A nanobody against PTS lactose/cellobiose transporter subunit IIA

The nanobody covers a helical surface on PTS lactose/cellobiose transporter subunit IIA from Enterobacteriaceae, where small and hydrophobic side chains lie beside polar and acidic ones. All structures and binding effects here are computed estimates, and none has been tested experimentally.

Target sequence: MTDEQRWFSIIACAGESFSLLNDALQAAKSGDITEAERCFNESENILQQAHHIQSESLQGEINGQPIAFSMLFVHAQDHLMNVLLAQNIYREFIELHKNKLSGR

Starting nanobody: EVQLVESGGGVVQPGGSLRLSCVASRIDFGLGLMAWYRQTPGNQRDWLATITRGGFAAYADSVKGRFTVSRDNAKNTVYLQMNSLRPEDTALYYCRDSEPGYWGQGTLVTVSS

Folding the sequences together gives this model.
Amino acid sequence: MTDEQRWFSIIACAGESFSLLNDALQAAKSGDITEAERCFNESENILQQAHHIQSESLQGEINGQPIAFSMLFVHAQDHLMNVLLAQNIYREFIELHKNKLSGR
Amino acid sequence: EVQLVESGGGVVQPGGSLRLSCVASRIDFGLGLMAWYRQTPGNQRDWLATITRGGFAAYADSVKGRFTVSRDNAKNTVYLQMNSLRPEDTALYYCRDSEPGYWGQGTLVTVSS
Repeated sequence: MTDEQRWFSIIACAGESFSLLNDALQAAKSGDITEAERCFNESENILQQAHHIQSESLQGEINGQPIAFSMLFVHAQDHLMNVLLAQNIYREFIELHKNKLSGR
Repeated sequence: EVQLVESGGGVVQPGGSLRLSCVASRIDFGLGLMAWYRQTPGNQRDWLATITRGGFAAYADSVKGRFTVSRDNAKNTVYLQMNSLRPEDTALYYCRDSEPGYWGQGTLVTVSS
């Protein structure tokens, strides 16, 4: 897999992961917490593929295989980090909706 | 509203190939990410692949090397080429517009042993 393919794979995984976070929130807003948790878990699983690609690339650089700097690389990192943050925030949003339902 | 219509499903022998198509009804919707999922009876939908507007894709480990996603943006169409099919690939296959998260109705693939 070329570096370009790696960076695009991270972007694709991050984007799909974020889309599933939005699905999870919509399910939670509709009262379907089981579906919300399913979508959230799948989002986490897909993002792990992106994180794995990042970790392998970093390990390769540590081992003397330098990563060529590019705006695509920076863009891929931005997507990955943004979705990691979004997962933490959306978990809290889902918990708020979950607590609202169980308190009633 | 976007409508997604999958086609190309059918019955195929193990080791065979199928090509699925997904046509979107709107030409100018935000065609960032398009995806393929599948679902077996009684189970959740499983992610298979996602493709960017530029044609670059990510794949679930279960289908890497066997399935290839591609797209033709001029035709608003996404394809899933499935090779080396196995009985466990039998499922209802869904196309998804991942931004904002619309689903097609699915096309059935049966791989009979």

Numbering is sequential along each chain and follows no antibody scheme. Each round edits the nanobody's binding loops, CDR1 to CDR3, and is compared with the best design so far, which stays in place unless edits are said to carry forward.

What happens with Thr50 to His in CDR2 and Arg96 to Ala in CDR3? The variant underperforms badly in silico. Thr50 hydrogen-bonds to the target's Glu16, while Arg96 forms salt bridges with its Glu16 and Asp23 and a hydrogen bond with its Ser19. No reliable binding arrangement emerges for the variant. Alanine cannot pair with acids and histidine may crowd the site, so either edit could be responsible.

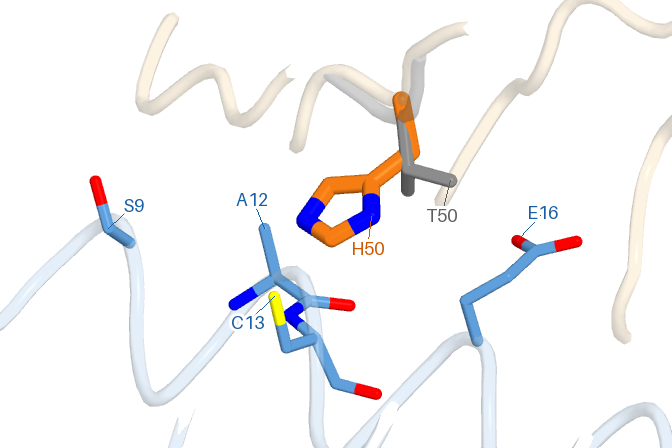
Thr50 to His on the earlier pose near the target's Ala12 and Glu16, with the old side chain gray, the new one orange and target residues blue. Here and below, any dashes link polar atoms that lie close in one sampled model; some don't hold up in repeat predictions, and the text doesn't count them.

How about Leu33 to Arg in CDR1 with Phe56 to Val in CDR2? This is expected to be a weaker binder. Arginine keeps leucine's contact with the target's Gly15, adding a hydrogen bond to that backbone and a salt bridge to Glu16. Valine still meets the target's Phe8. However, the binder's Thr50 and Trp47 lose interactions with Glu16, so the new salt bridge may come at its neighbors' expense.

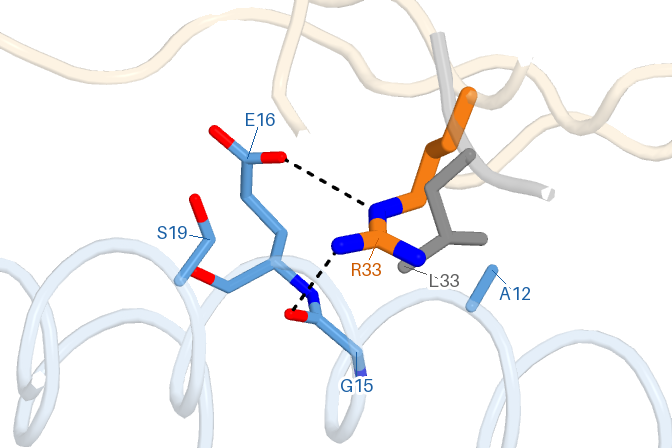
Leu33 to Arg beside the target's Gly15 and Glu16.

What follows from Gly54 to Thr in CDR2 and Pro100 to His in CDR3? The calculation favors the pair, and both edits carry forward. Neither position touches the target consistently before or after, so contacts do not explain the gain. Replacing glycine or proline changes backbone freedom, which might help the loops settle.

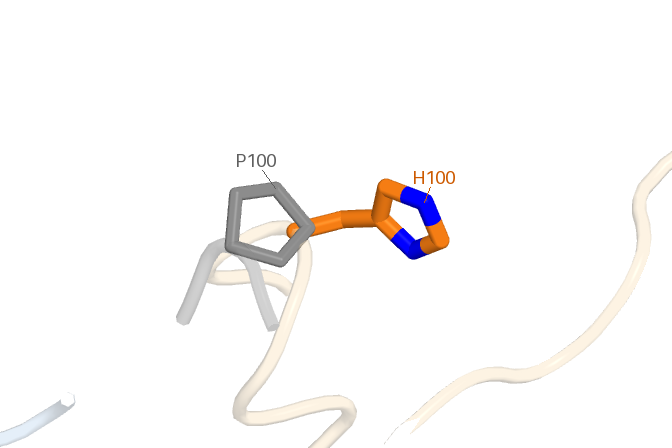
Pro100 to His, with no target residue close enough to draw.

Where do Leu33 to Phe in CDR1 and Ser98 to Asn in CDR3 lead? They are predicted to destabilize the complex severely. Leu33 rests on the target's Gly15, and Ser98 hydrogen-bonds to Glu16 and, through a backbone interaction, to Ser19. The variant cannot be placed with confidence. Asparagine is polar too, but may not reproduce the geometry of serine's short hydroxyl side chain.

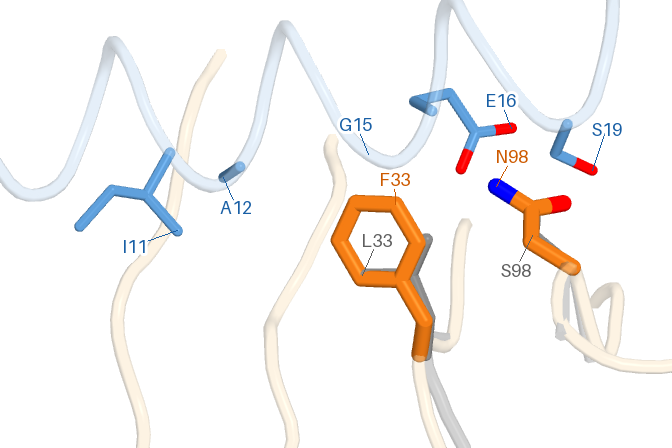
Leu33 to Phe and Ser98 to Asn on the earlier pose, near the target's Gly15, Glu16 and Ser19.

And Leu33 to Trp in CDR1 with Thr50 to Val in CDR2? The calculation disfavors them. Tryptophan extends leucine's contact from the target's Gly15 to Ile11 and Ala12. Valine, shaped much like threonine, still packs against the target's Ala12 and Glu16 but loses the hydrogen bond. Leaving that carboxylate short of a partner may cost more than the added packing and a new salt bridge, from binder Arg45 to target Glu42, return.

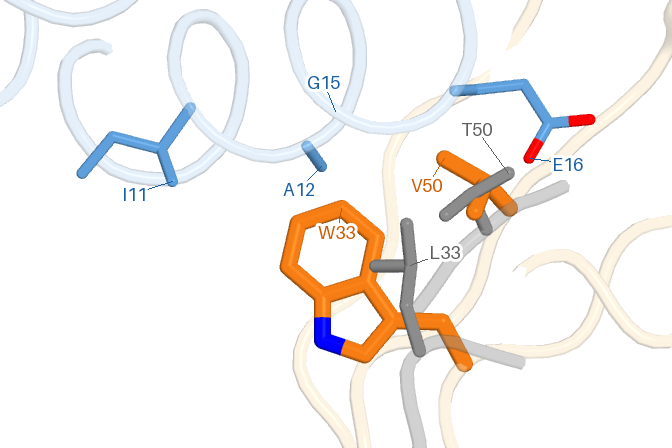
Leu33 to Trp and Thr50 to Val by the target's Ile11, Ala12, Gly15 and Glu16.

What do Thr50 to Phe in CDR2 and Arg96 to Tyr in CDR3 do? A much weaker binder is expected, with no dependable model of the complex. Phenylalanine lacks the hydroxyl that bonds to the target's Glu16, and tyrosine lacks the charge that pairs with Glu16 and Asp23. Two aromatic rings probably suit this acidic patch poorly.

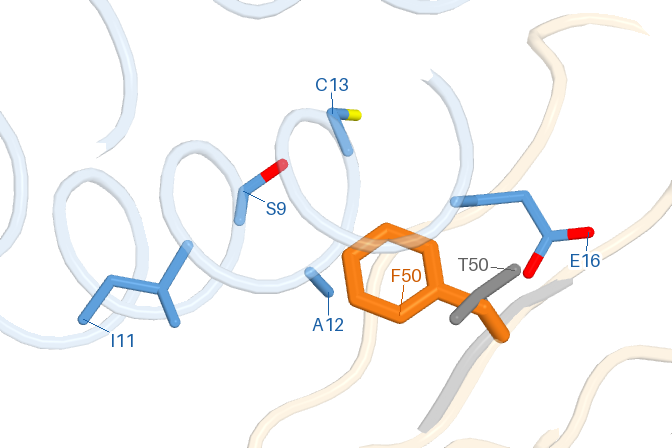
Thr50 to Phe on the earlier pose, near the target's Ala12 and Glu16.

How does CDR2 take Phe56 to Lys and Ala57 to Gly? The result is strongly disfavored by the calculation. Phe56 lies against the target's Phe8, Ile11 and Leu72, while Ala57 only grazes the surface. The variant's placement is uncertain. Lysine may bring unwelcome charge to a hydrophobic patch, and glycine may loosen the loop.

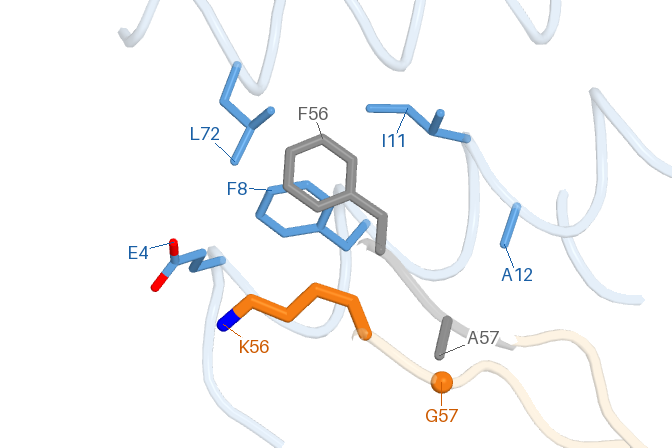
Phe56 to Lys and Ala57 to Gly near the target's Phe8, Ile11 and Leu72.

What about Phe56 to Arg and Ala58 to Met, both in CDR2? In silico, they underperform by a wide margin and yield no trustworthy complex. Arginine again puts charge where a ring met hydrophobic target residues. Ala58 sits against the target's Ser9, where methionine may be too long.

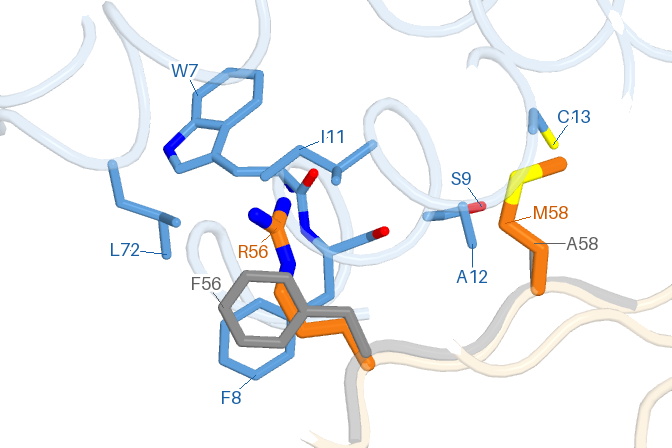
Phe56 to Arg and Ala58 to Met on the earlier pose, near the target's Phe8, Ser9 and Ile11.

What comes of Thr52 to Ile and Ala58 to Val in CDR2? They are predicted to stabilize the complex, and both carry forward. Isoleucine keeps threonine's contact with the target's Ala12 and adds Phe8. Valine reaches beyond the target's Ser9 to Ala12 and Cys13. These modest hydrophobic enlargements plausibly fill space along the helix, though their shares cannot be separated. The gain comes even as the binder's Arg96 gives up its salt bridge to Glu16, keeping the one to Asp23.

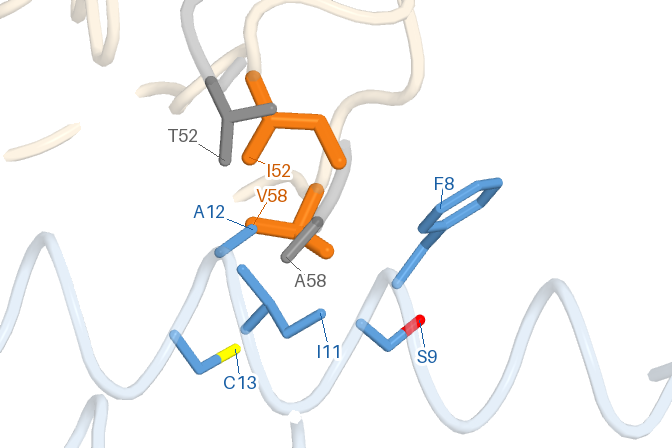
Thr52 to Ile and Ala58 to Val against the target's Phe8, Ser9, Ala12 and Cys13.

How do Gly30 to Ser in CDR1 and Gly101 to Asp in CDR3 fare? The variant underperforms in silico. Neither glycine has a lasting target contact, nor does the serine. The aspartate, however, lands near the target's Asp23, and repulsion between the two acids is a likely cause.

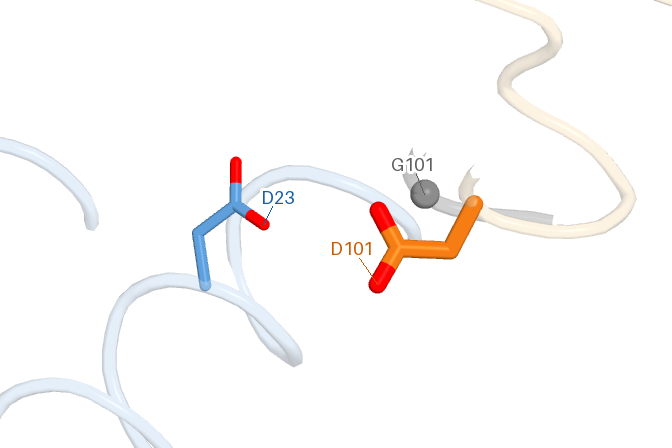
Gly101 to Asp near the target's Asp23.

What is the effect of Phe29 to Glu in CDR1 and His100 to Asn in CDR3? Predicted binding is essentially unchanged. Neither the old nor the new residues engage the target steadily, which may explain why an added acid is tolerated here.

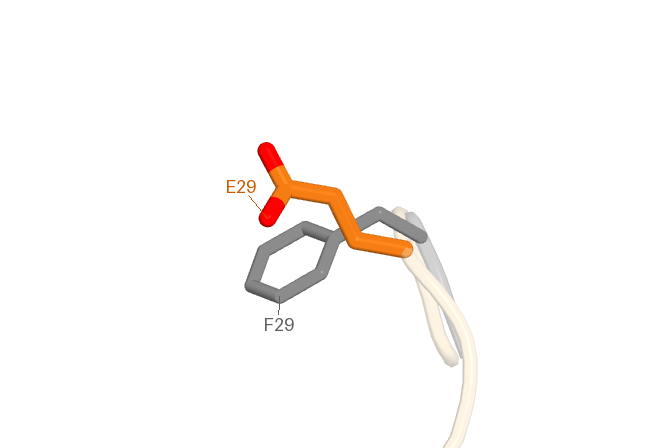
Phe29 to Glu, with no target residue within drawing range.

And Ile52 to Leu with Thr54 to Arg in CDR2? The calculation has no real preference. Leucine retains the contacts with the target's Phe8 and Ala12 and adds Ile11. Thr54 by now touches the target's Phe8, as does the arginine replacing it. Preserved packing seems sufficient, and the extra contact brings no evident net gain.

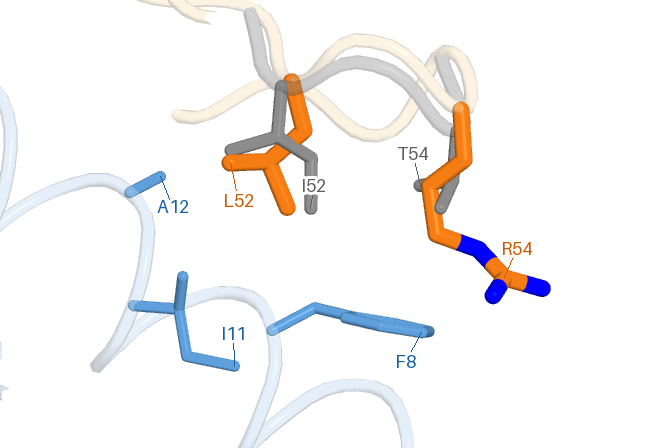
Ile52 to Leu and Thr54 to Arg by the target's Phe8, Ile11 and Ala12.

What happens with Ala35 to Ile in CDR1 and Phe56 to Trp in CDR2? This is expected to be a far weaker binder, and its position on the target is unresolved. Ala35 just brushes the target's Glu16, and Phe56 now packs against its Gln5, Phe8 and Ser9. Both replacements add bulk, and either might overfill its site.

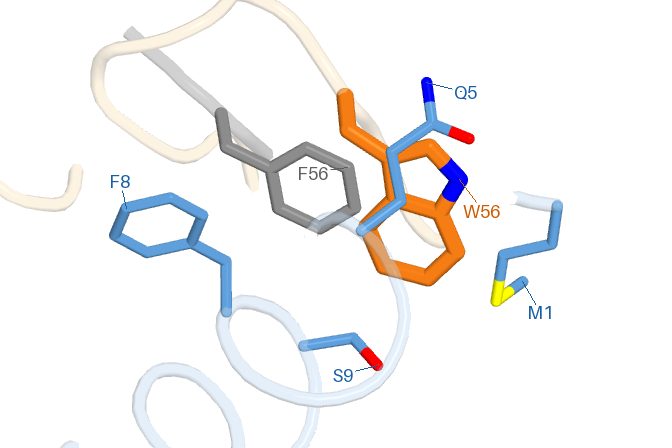
Phe56 to Trp near the target's Gln5, Phe8 and Ser9.

Where do Thr50 to Leu in CDR2 and Ser98 to Leu in CDR3 leave the design? Marked destabilization is predicted, with no credible arrangement of the two proteins. Both original residues hydrogen-bond to the target's Glu16. Leucine side chains cannot, and would probably surround its charge with hydrocarbon.

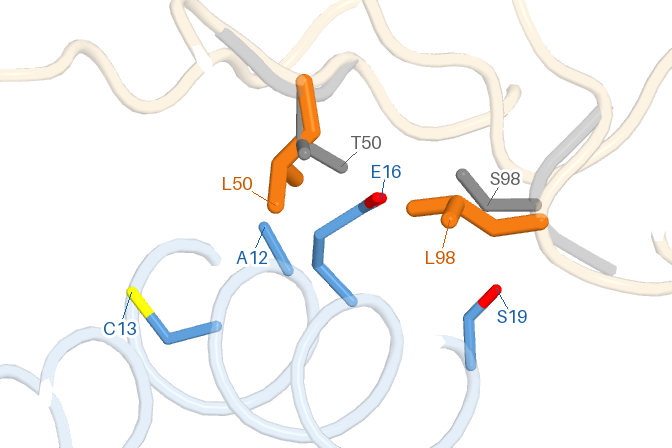
Thr50 to Leu and Ser98 to Leu on the earlier pose, near the target's Glu16 and Ser19.

How about Val58 to Ala in CDR2 with Arg96 to Pro in CDR3? The calculation heavily disfavors the pair and finds no reliable fit. Alanine gives back valine's added reach, but earlier designs bound in the models with alanine here. Proline is therefore the likelier cause, since it cannot keep arginine's bonds to the target's Ser19 and Asp23 and may distort the loop.

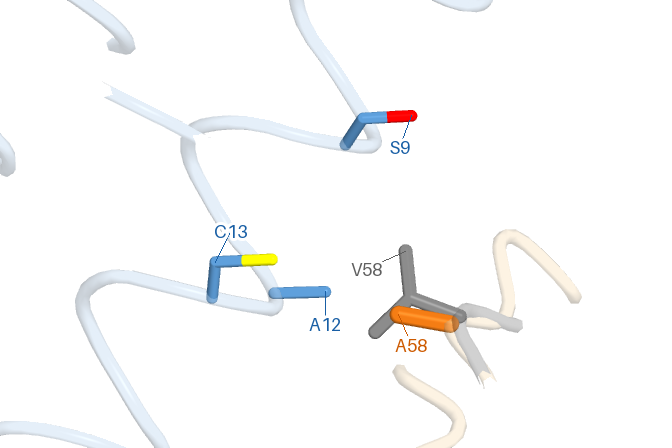
Val58 to Ala on the earlier pose, by the target's Ser9, Ala12 and Cys13.

What do Ala35 to Val in CDR1 and Val58 to Ile in CDR2 bring? They underperform sharply in silico, leaving the binding mode undefined. Ala35 lies at the edge of the target's Glu16, and Val58 already contacts its Ser9, Ala12 and Cys13. The enlargements are small, which suggests that at least one site has little spare room.

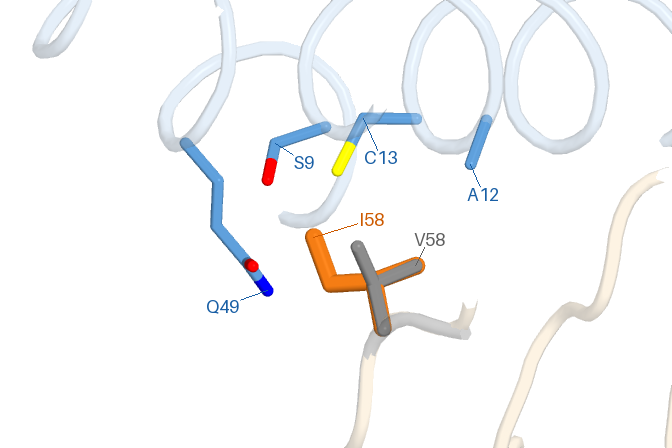
Val58 to Ile on the earlier pose, by the target's Ser9, Ala12 and Cys13.

What follows from Phe56 to His in CDR2 and Arg96 to Lys in CDR3? The variant performs about equally in silico. Histidine keeps the ring's packing against the target's Gln5, Phe8 and Ser9, adding hydrogen bonds to Ser9 and the Gln5 backbone. Lysine preserves arginine's bonds to the target's Ser19 and Asp23, suggesting that a long, positive side chain is what matters at 96.

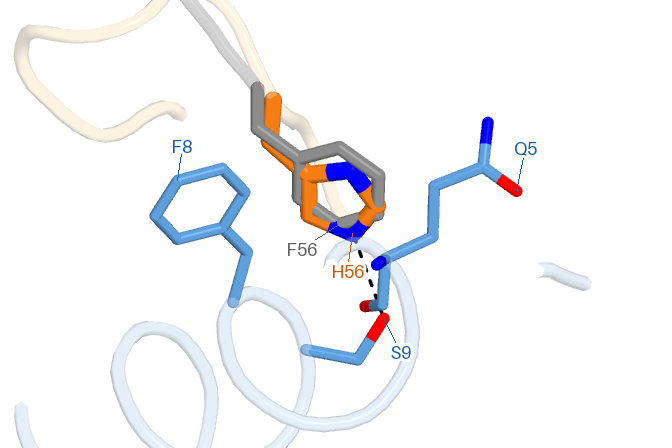
Phe56 to His beside the target's Gln5, Phe8 and Ser9.

And Thr54 to Ile with Phe56 to Val in CDR2? Binding is expected to stay about the same. Both positions still touch the target's Phe8, although valine loses the ring's contacts with Gln5 and Ser9. An aromatic residue thus appears optional at 56, at least alongside this isoleucine.

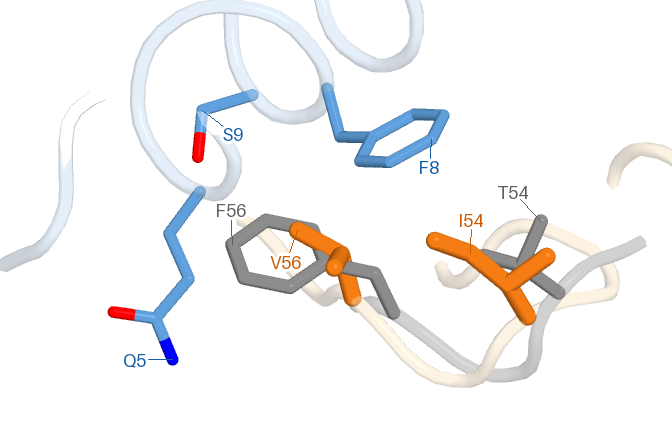
Thr54 to Ile and Phe56 to Val near the target's Phe8.

How does CDR3 respond to Arg96 to Asn and Ser98 to Tyr? The complex is predicted to be greatly destabilized and cannot be modeled convincingly. Asparagine lacks the charge to pair with the target's Asp23, and tyrosine holds its hydroxyl much farther out than the serine that bonds to Glu16. Polarity alone is apparently insufficient.

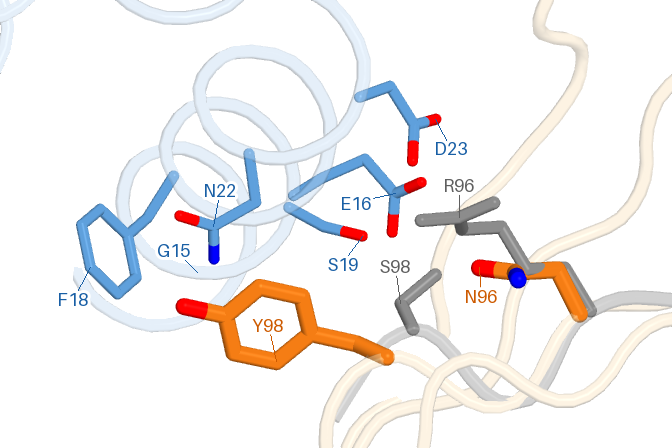
Arg96 to Asn and Ser98 to Tyr on the earlier pose, near the target's Glu16, Ser19 and Asp23.

The best design overall carries Thr52 to Ile, Gly54 to Thr, Ala58 to Val and Pro100 to His. It far outperforms the start in silico, with a confidently modeled interface.

Final nanobody: EVQLVESGGGVVQPGGSLRLSCVASRIDFGLGLMAWYRQTPGNQRDWLATIIRTGFAVYADSVKGRFTVSRDNAKNTVYLQMNSLRPEDTALYYCRDSEHGYWGQGTLVTVSS

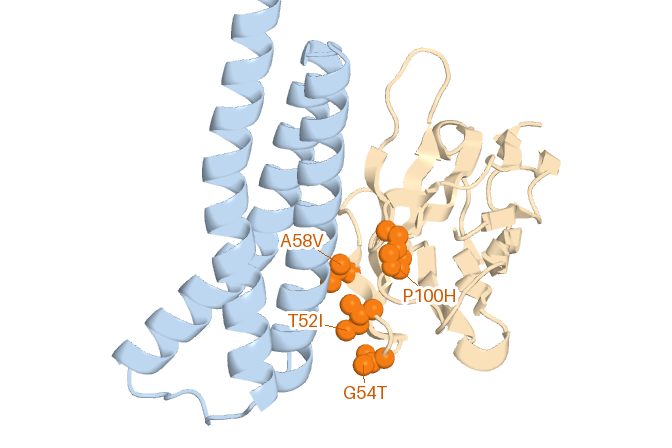
The whole final complex, with the target pale blue, the binder pale orange and side chains that differ from the start as orange spheres.

What does this target want from a binder? At its Glu16, the predictions favor small hydroxyl side chains, binder Thr50 and Ser98, supported by framework Tyr37. At its Ser19 and Asp23, they favor arginine or lysine at binder position 96. Along its Phe8, Ser9, Ala12 and Cys13, they favor measured hydrophobic packing: isoleucine or leucine at 52, valine at 58, and phenylalanine, histidine or, in one pairing, valine at 56. Position 54 accepts varied side chains. Binder Leu33 covers the target's Gly15, and framework Trp47 meets its Glu16, Glu42 and Ile46.

The predictions disfavor variants that replace the hydroxyl residues at 50 or 98, remove the charge at 96, enlarge Leu33 or Ala35, exceed valine's size at 58, put lysine, arginine or tryptophan at 56, or bring an acid near the target's Asp23. Because edits come in pairs, these preferences are inferences from the pattern across rounds.